Substitutions in an antibody Fv designed against eIF1

The target is eukaryotic translation initiation factor eIF1 from Protostomia.

Target sequence: MSTGIQNLNTFDPFADASRSDVQGGQDKLIHVRIQQRNGRKTLTTVQGISDDYDKKKIVKACKKEFACNGTVVDHSEYGEVIQLQGDQRNNICQFLTKVGIAKAEQLKIHGF

Starting Fv, numbered sequentially along each chain: VH: EVTLKESGPALVKPTQTLTLTCTFSGFSLNTPGVEVGWIRQPPGKALEWLANIDWEDKKHYNPSLKNRLTISKDTSKNQVVLTMTNMDPVDTATYYCARLDEDDIAVWGQGTMVTVSS VL: DIQMTQSPSSLSASVGDRVTITCLASEDIWNHLAWYQQKPGKAPKLLIYAAKNLASGVPSRFSGSGSGTDYTLTISSLQPEDFATYYCQQLWNYPDTFGGGTKVEIK

The two are predicted to dock like this:
């Protein structure tokens, strides 16, 4: 009952993630894409963030920081995918590296 | 409390222009992400989306009807107006206005029945 | 345009039955799908948004599932007040399109 309390508006739990414990393999690529829609606002999708991270909390932080809407979609082919309104490719890549969720070499940005 | 109410004629003759007004309360169309739109339903048939207008005055029309539809807003009066030209008996339907966003149509007006007949 | 094929067009079931209604989209709509309930003479009422999220005030016997092109509305234990017509709607591309509806009749 006396466990430390985590602030929901910070990503301190994302710092120094345990993914560095993987030996002999490589970190899975995180794919950042633009998704066009007919007549509706473009979406940025983020695929491949480790299951160690709470993607709903990531979306909540991105919505506030980027002033955009967003959601997590559980897709049958791609698993959990973050969707953000607008072209947020640069913003999300900077965010993920800043909070230590991804290294720059893990990020594959599509559609540049 | 969010409400929307449709007003306009119940009977329109073929070829005439229909004008419907949506008067709403409990929200502002100046709020980002908020849209007001029109949906119709012919008796016993499925719902058909007609048009939306958003807080930036961006407008979208059903392409099957786009040359017949005009949507506009008056945010000071909390009103959205739809006009539909060249009415035909097949346009007989209940017309709903609604508050909507990208995810759903959360609040519907009660609807107004428009009959197109000589 | 994205076509929504809803099935069945009608069904009859007893109180307490599990009811499923399906919508097939002509292309991937990425869970941008809503479900509505409409009773005779009334405006539609939102049940489910974003494929699986229950709208405020909707009983927990309603649930949504699916992804890609295939989506399902489930009523886990049909109640007498669930007699209505149900519609799905895709909100991925304009024009917004609705399914043809499913009329649920209680035996």
């Amino acid at each position: 009952m006396s466990t430390g309390i985590q602030n929901l508006n910070t990503f301190d739990p994302f710092a120094d993630a345990s993914r560095s414990d993987v030996q002999g393999g490589q970190d899975k690529l995180i794919h950042v894409r633009i998704q066009q829609r007919n007549g509706r606002k473009t979406l940025t999708t983020v695929q491949g963030i480790s299951d160690d991270y709470d993607k709903k909390k990531i979306v909540k932080a991105c919505k506030k920081e980027f002033a955009c809407n967003g959601t997590v979609v559980d897709h049958s082919e791609y698993g959990e995918v973050i969707q953000l309104q607008g072209d947020q490719r640069n913003n999300i890549c900077q965010f993920l590296t800043k909070v230590g969720i991804a290294k720059a070499e893990q990020l594959k940005i599509h559609g540049f | 409390e969010v409400t929307l109410k449709e007003s306009g004629p119940a009977l329109v003759k073929p070829t005439q222009t229909l004008t419907l007004t949506c008067t709403f309360s409990g929200f502002s169309l100046n709020t980002p992400g908020v849209e007001v739109g029109w949906i119709r339903q012919p008796p016993g048939k499925a719902l058909e989306w007609l048009a939306n207008i958003d807080w930036e005055d961006k407008k979208h029309y059903n392409p099957s009807l786009k040359n017949r539809l005009t949507i506009s807003k008056d945010t000071s009066k909390n009103q959205v107006v739809l006009t539909m030209t060249n009415m035909d008996p097949v346009d007989t339907a209940t017309y709903y206005c609604a508050r909507l966003d990208e995810d759903d149509i959360a609040v519907w007006g009660q609807g107004t029945m428009v009959t197109v007949s000589s | 345009d994205i076509q929504m094929t809803q099935s069945p067009s009608s069904l009859s079931a007893s109180v307490g039955d599990r009811v499923t209604i399906t919508c097939l989209a002509s292309e991937d709509i990425w869970n941008h799908l809503a479900w509505y309930q409409q009773k005779p003479g009334k405006a539609p009422k939102l049940l489910i948004y974003a494929a699986k999220n229950l709208a405020s005030g909707v009983p927990s016997r309603f649930s949504g599932s699916g992804s890609g092109t295939d989506y399902t509305l489930t009523i886990s234990s049909l109640q007498p007040e669930d007699f209505a017509t149900y519609y799905c709607q895709q909100l991925w591309n304009y024009p917004d399109t609705f399914g043809g509806g499913t009329k649920v009749e209680i035996k």

All structures and binding effects described here are inferred by computation, and none has been measured.

Round 1. With heavy-chain Glu102Asp in place, the binder is predicted to match its parent, the starting design. This CDR-H3 glutamate forms a salt bridge with target Arg37 and a hydrogen bond to Gln85. The shorter aspartate gives up Gln85 but pairs with target Arg40 as well as Arg37, apparently an even trade. The parent stays.

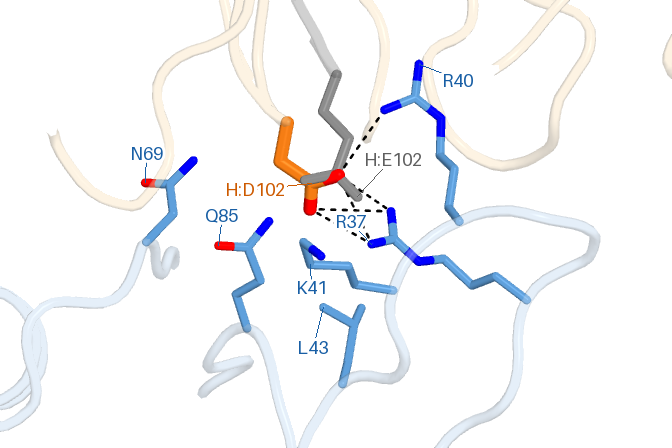
Heavy-chain Glu102Asp, with the old side chain in gray, the new one in orange, and target residues including Arg37, Arg40 and Gln85 in blue. In every panel, a dashed line is a polar contact in that particular model; some don't hold up in repeat predictions, and the text doesn't count them.

Round 2. Carrying heavy-chain Pro32Ser and Glu102Asp, the binder forms a modelled interaction about as strong as the parent's. Position 32, in CDR-H1, has no lasting contact with the target as either proline or serine, and the aspartate again pairs with target Arg37 and Arg40. Neither substitution is kept.

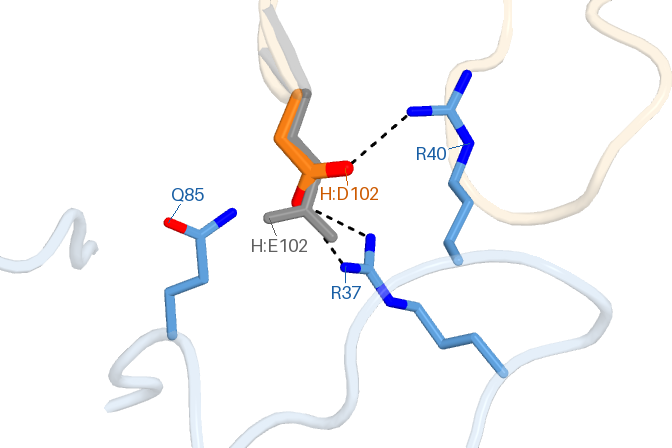
Heavy-chain Glu102Asp near target Arg37, Arg40 and Gln85, with the parent laid onto the new pose.

Round 3. With light-chain Trp30Ser and Asn31Trp, affinity is expected to fall sharply. In the parent's CDR-L1, Trp30 lies against target Gln35, His75, Tyr78 and Val81, while Asn31 rests on target Val73. The variant cannot be placed reliably and is dropped. Shifting the large ring along by one residue may empty one site and crowd the next, though the effects cannot be separated.

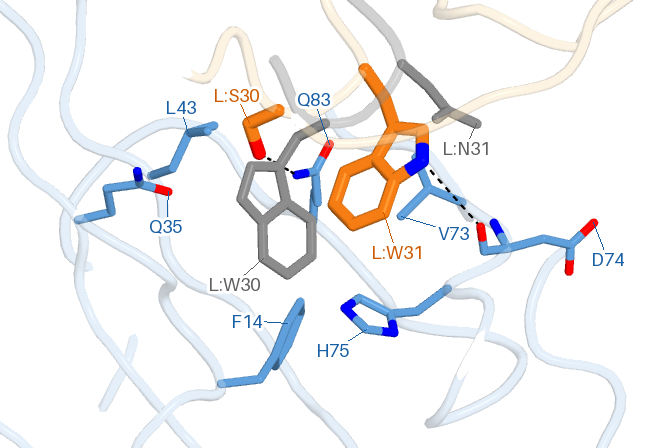
Light-chain Trp30Ser and Asn31Trp with target residues including Gln35, Val73 and His75.

Round 4. With heavy-chain Gly33Ser and light-chain His32Phe in place, the binder is predicted to outbind the parent. Heavy-chain position 33, in CDR-H1, makes no persistent contact before or after. In CDR-L1, His32 only grazes target Arg37, Leu43 and Gln83, whereas phenylalanine settles against Arg37 and Leu43. A nonpolar ring plausibly suits the leucine and the arginine's aliphatic stem, but the serine could act indirectly, so the credit belongs to the pair. Elsewhere, heavy-chain Glu35 gains a salt bridge with target Arg40, and the backbones of light-chain Trp30 and Leu91 gain hydrogen bonds to target Gln83 and Arg37, respectively. Heavy-chain Glu102 loses its bonds to target Arg37 and Gln85. Both substitutions go into the new parent.

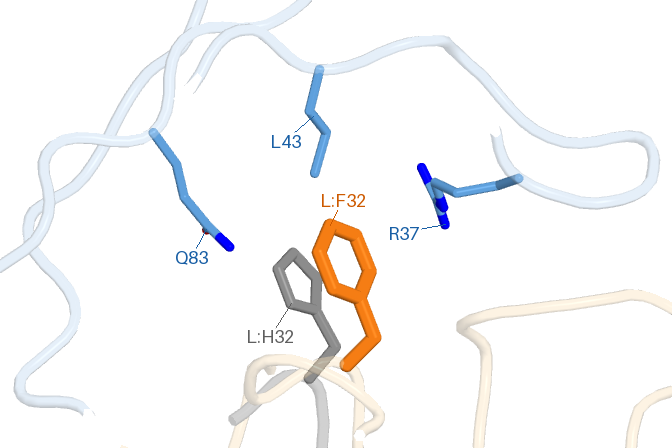
Light-chain His32Phe with target Arg37, Leu43 and Gln83.

Round 5. Carrying heavy-chain Glu102Asp, the binder forms a computed interaction that roughly matches the new parent's. Glu102 now only brushes target Asn69 and Gln85. Asp102 hydrogen-bonds to target Asn69 through its backbone, while light-chain Leu91 stops leaning on target Arg40. The length of this acid seems to matter little, and glutamate stays.

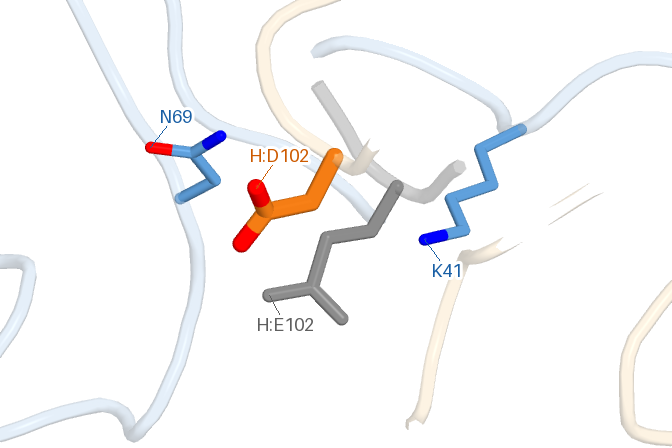
Heavy-chain Glu102Asp with target Lys41 and Asn69.

Round 6. With light-chain Phe32Gln, predicted affinity drops steeply. The ring that covers target Arg37 and Leu43 is gone, and no dependable binding mode emerges. A flexible, polar amide is probably a poor replacement for a flat aromatic face here, so Phe32 remains.

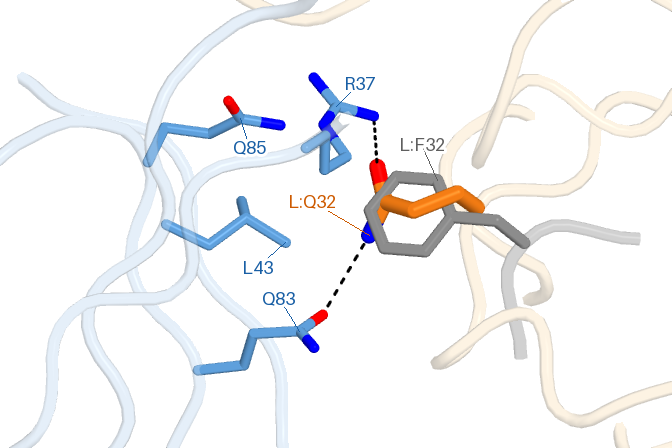
Light-chain Phe32Gln with target Arg37, Leu43, Gln83 and Gln85.

Round 7. With light-chain Asn31Asp and Trp92Val in place, the binder is predicted to underperform the parent by a wide margin. In the parent, Asn31 touches target Val73, and Trp92 in CDR-L3 spreads over target Gln35, Arg37 and Leu43, with its backbone bonded to Arg37. The variant's placement is too uncertain to read. Valine may be too small to cover that surface, or a charge beside target Val73 may be costly. The pair is discarded.

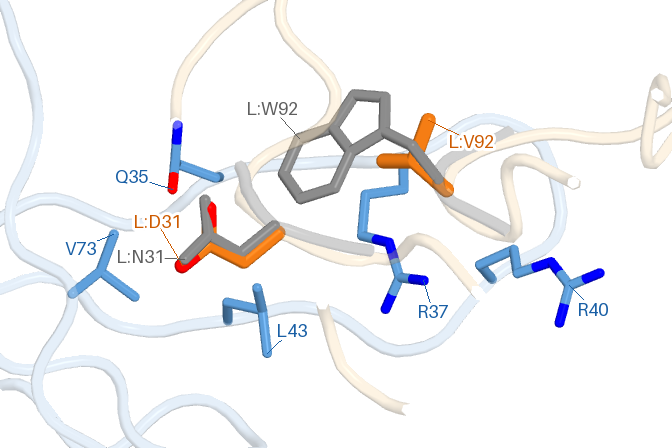
Light-chain Trp92Val and Asn31Asp, laid onto the parent's pose, with target Gln35, Arg37, Arg40, Leu43 and Val73.

Round 8. Carrying light-chain Tyr94Trp, the binder forms a far weaker modelled interaction than the parent. Tyr94, in CDR-L3, holds target Asn38 through backbone hydrogen bonds and lies over target Gly39 and Arg40. Tryptophan yields no trustworthy structure of the complex, perhaps because the bulkier indole cannot fit where the backbones run so close. Tyrosine is retained.

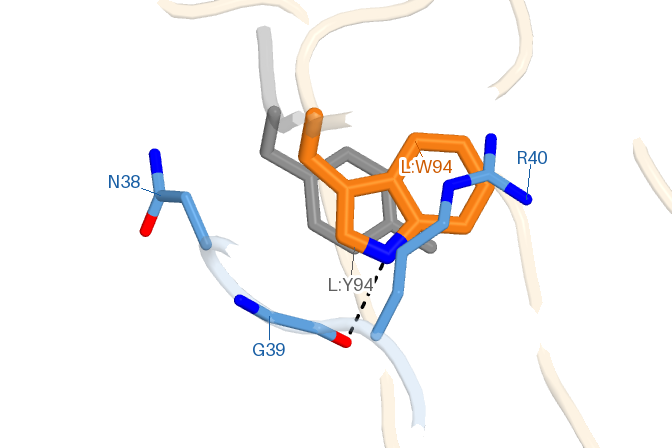
Light-chain Tyr94Trp with target Asn38, Gly39 and Arg40.

Round 9. With light-chain Tyr94Asn, affinity is expected to decrease. Asparagine preserves the backbone bonds to target Asn38, still touches Gly39 and adds a hydrogen bond to that glycine's backbone. However, it no longer covers target Arg40, and light-chain Trp30 loses its backbone bond to target Gln83. The added polar contact apparently does not repay these losses, and the parent stands.

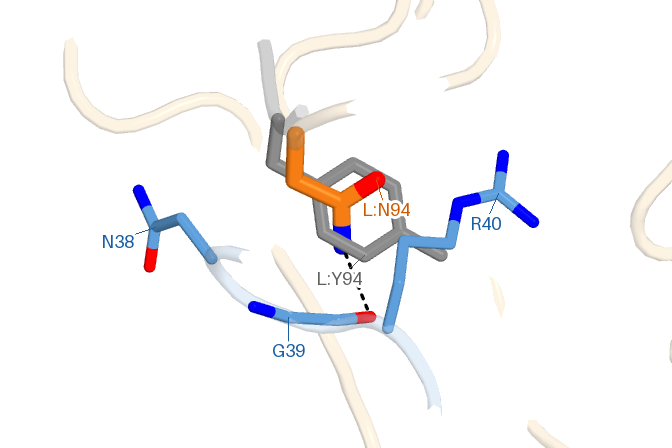
Light-chain Tyr94Asn with target Asn38, Gly39 and Arg40.

Round 10. With heavy-chain Asp104Arg and light-chain Leu91Tyr in place, the binder is predicted to underperform the parent. Asp104, in CDR-H3, skims target Arg40, while arginine there finds no stable partner. In CDR-L3, Tyr91 keeps the backbone bonds to target Arg37 and Arg40 but lacks leucine's packing against Arg40. The heavy-chain contacts also rearrange: Asp103 leaves target Asn69 to pair with Arg37 and rest on Arg40, Glu102 bonds to target Asn69, and Glu35 loses its salt bridge with target Arg40. Light-chain Trp30 loses its bond to target Gln83. Either added positive charge or added bulk could be unsettling the region around these arginines, and neither substitution is kept.

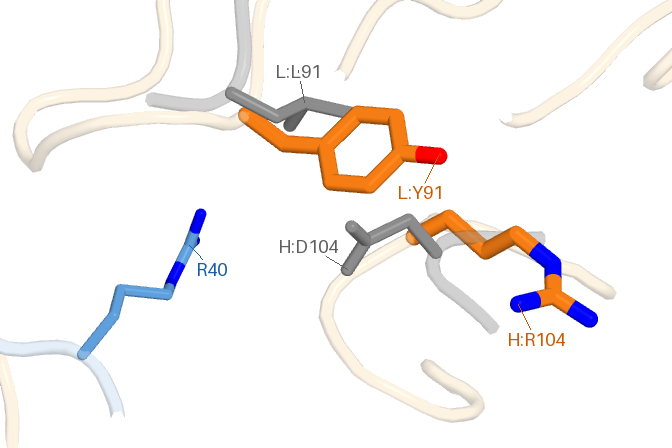
Light-chain Leu91Tyr and heavy-chain Asp104Arg with target Arg40.

Round 11. Carrying light-chain Trp92Ser and Tyr94Ser, the binder forms a much weaker computed interaction than the parent. Together, the original rings cover target Gln35, Arg37, Gly39, Arg40 and Leu43, and without them the complex has no well-defined arrangement. Serine can in principle make the same backbone bonds, which suggests that CDR-L3 also needs side-chain packing. The variant is set aside.

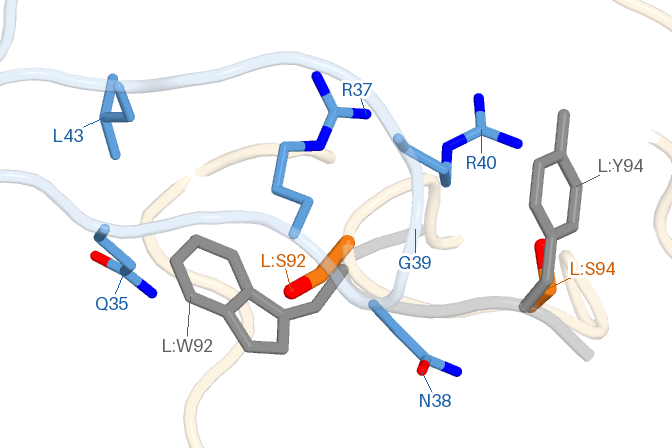
Light-chain Trp92Ser and Tyr94Ser with target Gln35, Arg37, Asn38, Gly39, Arg40 and Leu43.

Round 12. With light-chain Phe32Tyr and Tyr94His, affinity is expected to stay about the same. Tyr32 exchanges packing against target Arg37 and Leu43 for a hydrogen bond to Gln83. His94 keeps tyrosine's contacts with target Asn38, Gly39 and Arg40 and adds a bond to the Gly39 backbone. Backbone bonds disappear from light-chain Trp30 to target Gln83, and from light-chain Leu91 and Trp92 to target Arg37. Rings of similar size seem tolerated, although one substitution could be offsetting the other. The parent is unchanged.

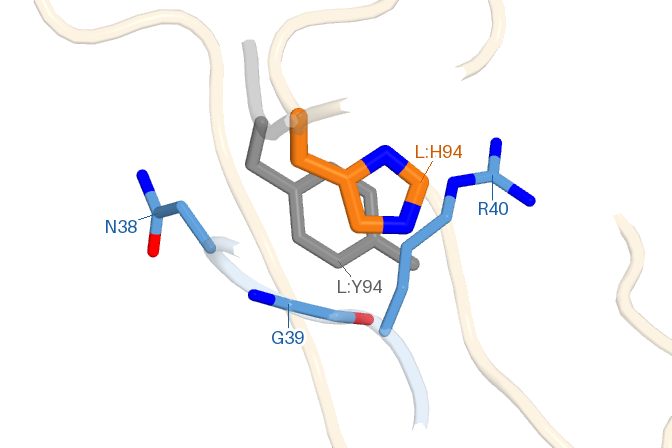
Light-chain Tyr94His with target Asn38, Gly39 and Arg40.

Round 13. With heavy-chain Glu102Asp and light-chain Asp96Arg in place, the binder is predicted to fall far short of the parent. Glu102 is marginal to the parent's interface, but Asp96, in CDR-L3, forms a salt bridge with target Arg40. The variant cannot be positioned with confidence and is dropped. Since Glu102Asp alone is neutral in round 5, the likely cause is the charge reversal, which would set arginine against arginine.

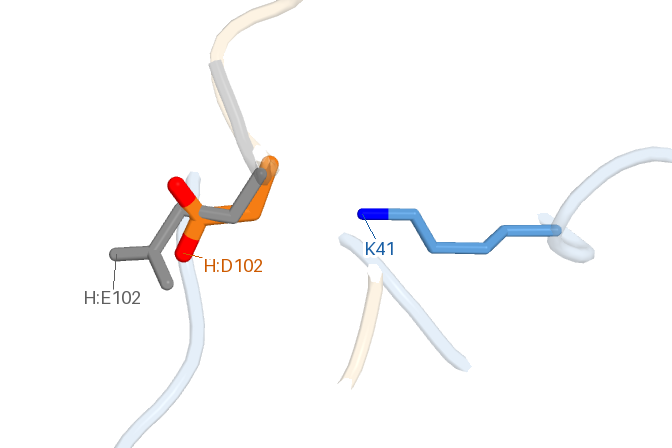
Heavy-chain Glu102Asp near target Lys41, with the variant laid onto the parent's pose.

Round 14. Carrying light-chain Trp92Phe, the binder forms a stronger modelled interaction than the parent. Phenylalanine still lies against target Gln35 and Arg37, but gives up Leu43 and the backbone bond to Arg37. Other light-chain residues gain: Trp30 reaches target Thr45, Phe32 meets target Gln83, and Tyr94 hydrogen-bonds to target Arg40, although Leu91 loses its packing against that arginine. The smaller ring may let the surrounding loops seat more closely. This variant becomes the parent.

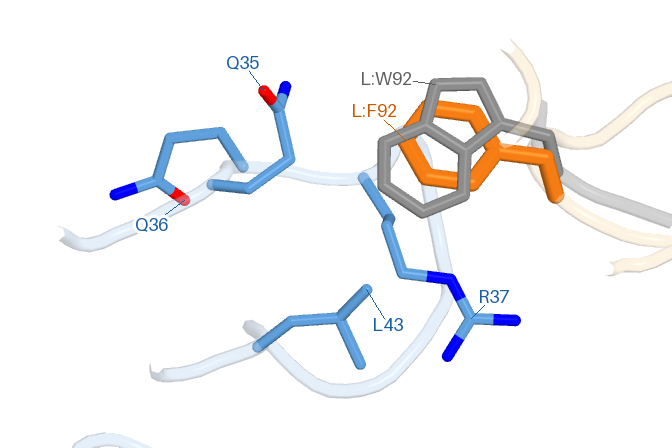
Light-chain Trp92Phe with target Gln35, Gln36, Arg37 and Leu43.

Round 15. With light-chain Asp28Thr and Asn93Met, predicted affinity decreases greatly. Asp28, in CDR-L1, hydrogen-bonds to target His75. Asn93, in CDR-L3, sits against target Arg37 and Asn38 and bonds to the Asn38 backbone, which a methionine side chain could not readily do. With no reliable structure for the variant, either substitution could be responsible, and neither goes forward.

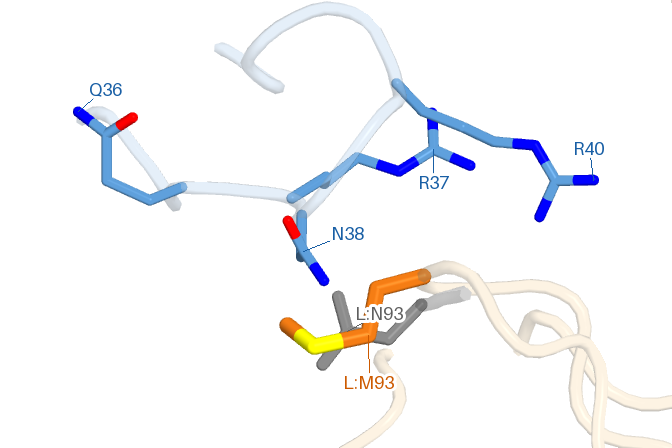
Light-chain Asn93Met with target Gln36, Arg37, Asn38 and Arg40.

Round 16. With light-chain Trp30His in place, the binder is predicted to trail the parent badly. Trp30 spans target Thr45, His75 and Tyr78, with its backbone bonded to target Gln83, whereas the histidine variant finds no convincing orientation. Together with round 3, this suggests that the patch needs the broad surface of an indole. Tryptophan stays.

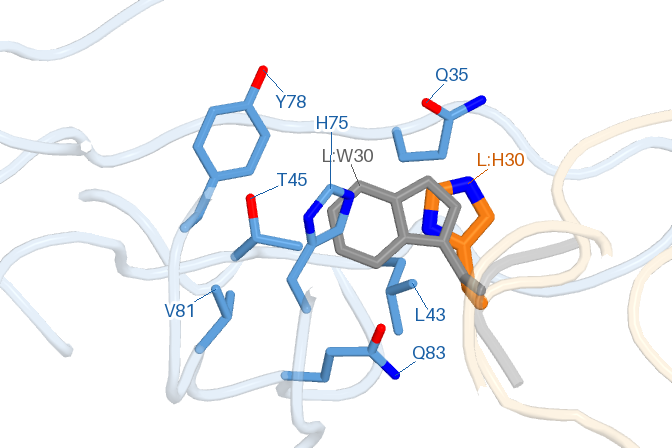
Light-chain Trp30His with target residues including Thr45, His75, Tyr78 and Gln83.

Round 17. Carrying heavy-chain Glu102Asp and light-chain Phe32Gln, the binder forms a far weaker computed interaction than the parent. In the parent, Glu102 bonds to target Asn69 through its backbone, and Phe32 covers target Arg37, Leu43 and Gln83. The variant's contacts cannot be assigned reliably, but rounds 5 and 6 point to the missing ring as the cause. The pair is rejected.

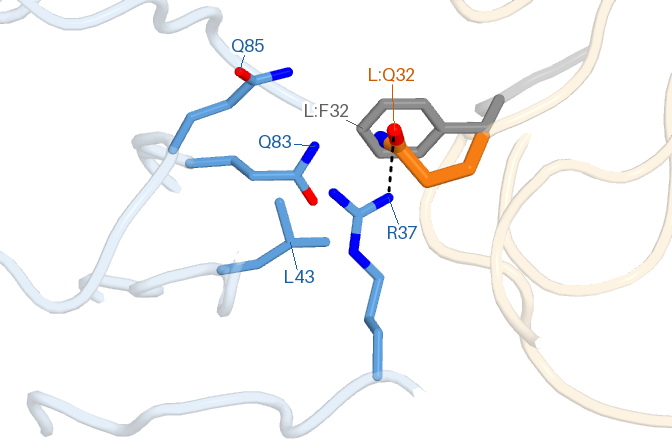
Light-chain Phe32Gln beside target Arg37, Leu43, Gln83 and Gln85.

Round 18. With light-chain Asn93His, affinity is expected to drop sharply. Histidine reproduces asparagine's contacts with target Arg37 and Asn38, so its own contacts do not explain the result. Elsewhere, light-chain Tyr94 loses its backbone-to-backbone bond with target Asn38, light-chain Phe32 comes off target Gln83, and heavy-chain Glu102 releases target Asn69. The larger side chain may push the loops out of alignment. Asparagine is retained.

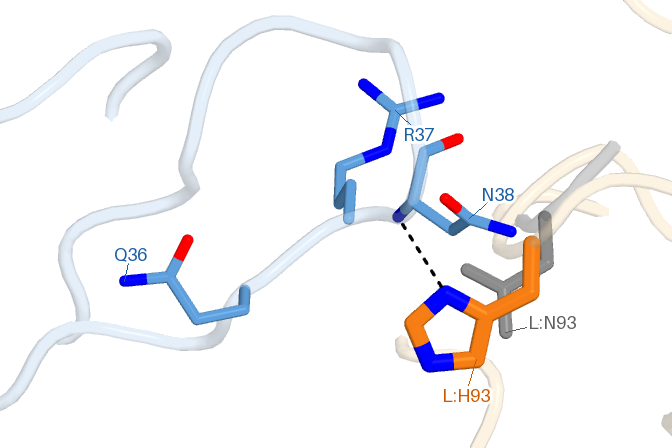
Light-chain Asn93His with target Gln36, Arg37 and Asn38.

The best design overall comes from round 14 and carries heavy-chain Gly33Ser with light-chain His32Phe and Trp92Phe. It is predicted to bind far better than the starting design, with moderate confidence in the modelled interface.

Final Fv: VH: EVTLKESGPALVKPTQTLTLTCTFSGFSLNTPSVEVGWIRQPPGKALEWLANIDWEDKKHYNPSLKNRLTISKDTSKNQVVLTMTNMDPVDTATYYCARLDEDDIAVWGQGTMVTVSS VL: DIQMTQSPSSLSASVGDRVTITCLASEDIWNFLAWYQQKPGKAPKLLIYAAKNLASGVPSRFSGSGSGTDYTLTISSLQPEDFATYYCQQLFNYPDTFGGGTKVEIK

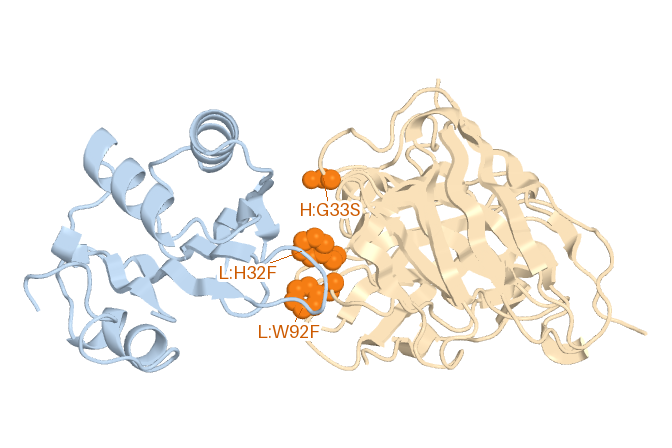
The whole final complex, with the target in pale blue, the binder in pale orange and the side chains that differ from the start as orange spheres.

For this target, the predictions favor an interface carried mainly by light-chain aromatics, each sized to its site. They prefer tryptophan at 30 against target Thr45, His75 and Tyr78, phenylalanine at 32 against target Arg37, Leu43 and Gln83, and phenylalanine at 92 against target Gln35 and Arg37. Light-chain 94 suits a single ring over target Gly39 and Arg40, either tyrosine or, when paired with light-chain Tyr32, histidine.

They also favor a close polar fit to the target loop from Arg37 to Arg40. Light-chain Asn93 and the backbones of light-chain Leu91 and Tyr94 supply hydrogen bonds, while light-chain Asp96 and heavy-chain Glu35 offer negative charge to target Arg40. Heavy-chain 102 accepts either acid.

The predictions argue against removing the light-chain rings, shrinking light-chain Trp30, or enlarging light-chain Asn93 or Tyr94. On the evidence of paired substitutions, they also disfavor bringing positive charge near target Arg40.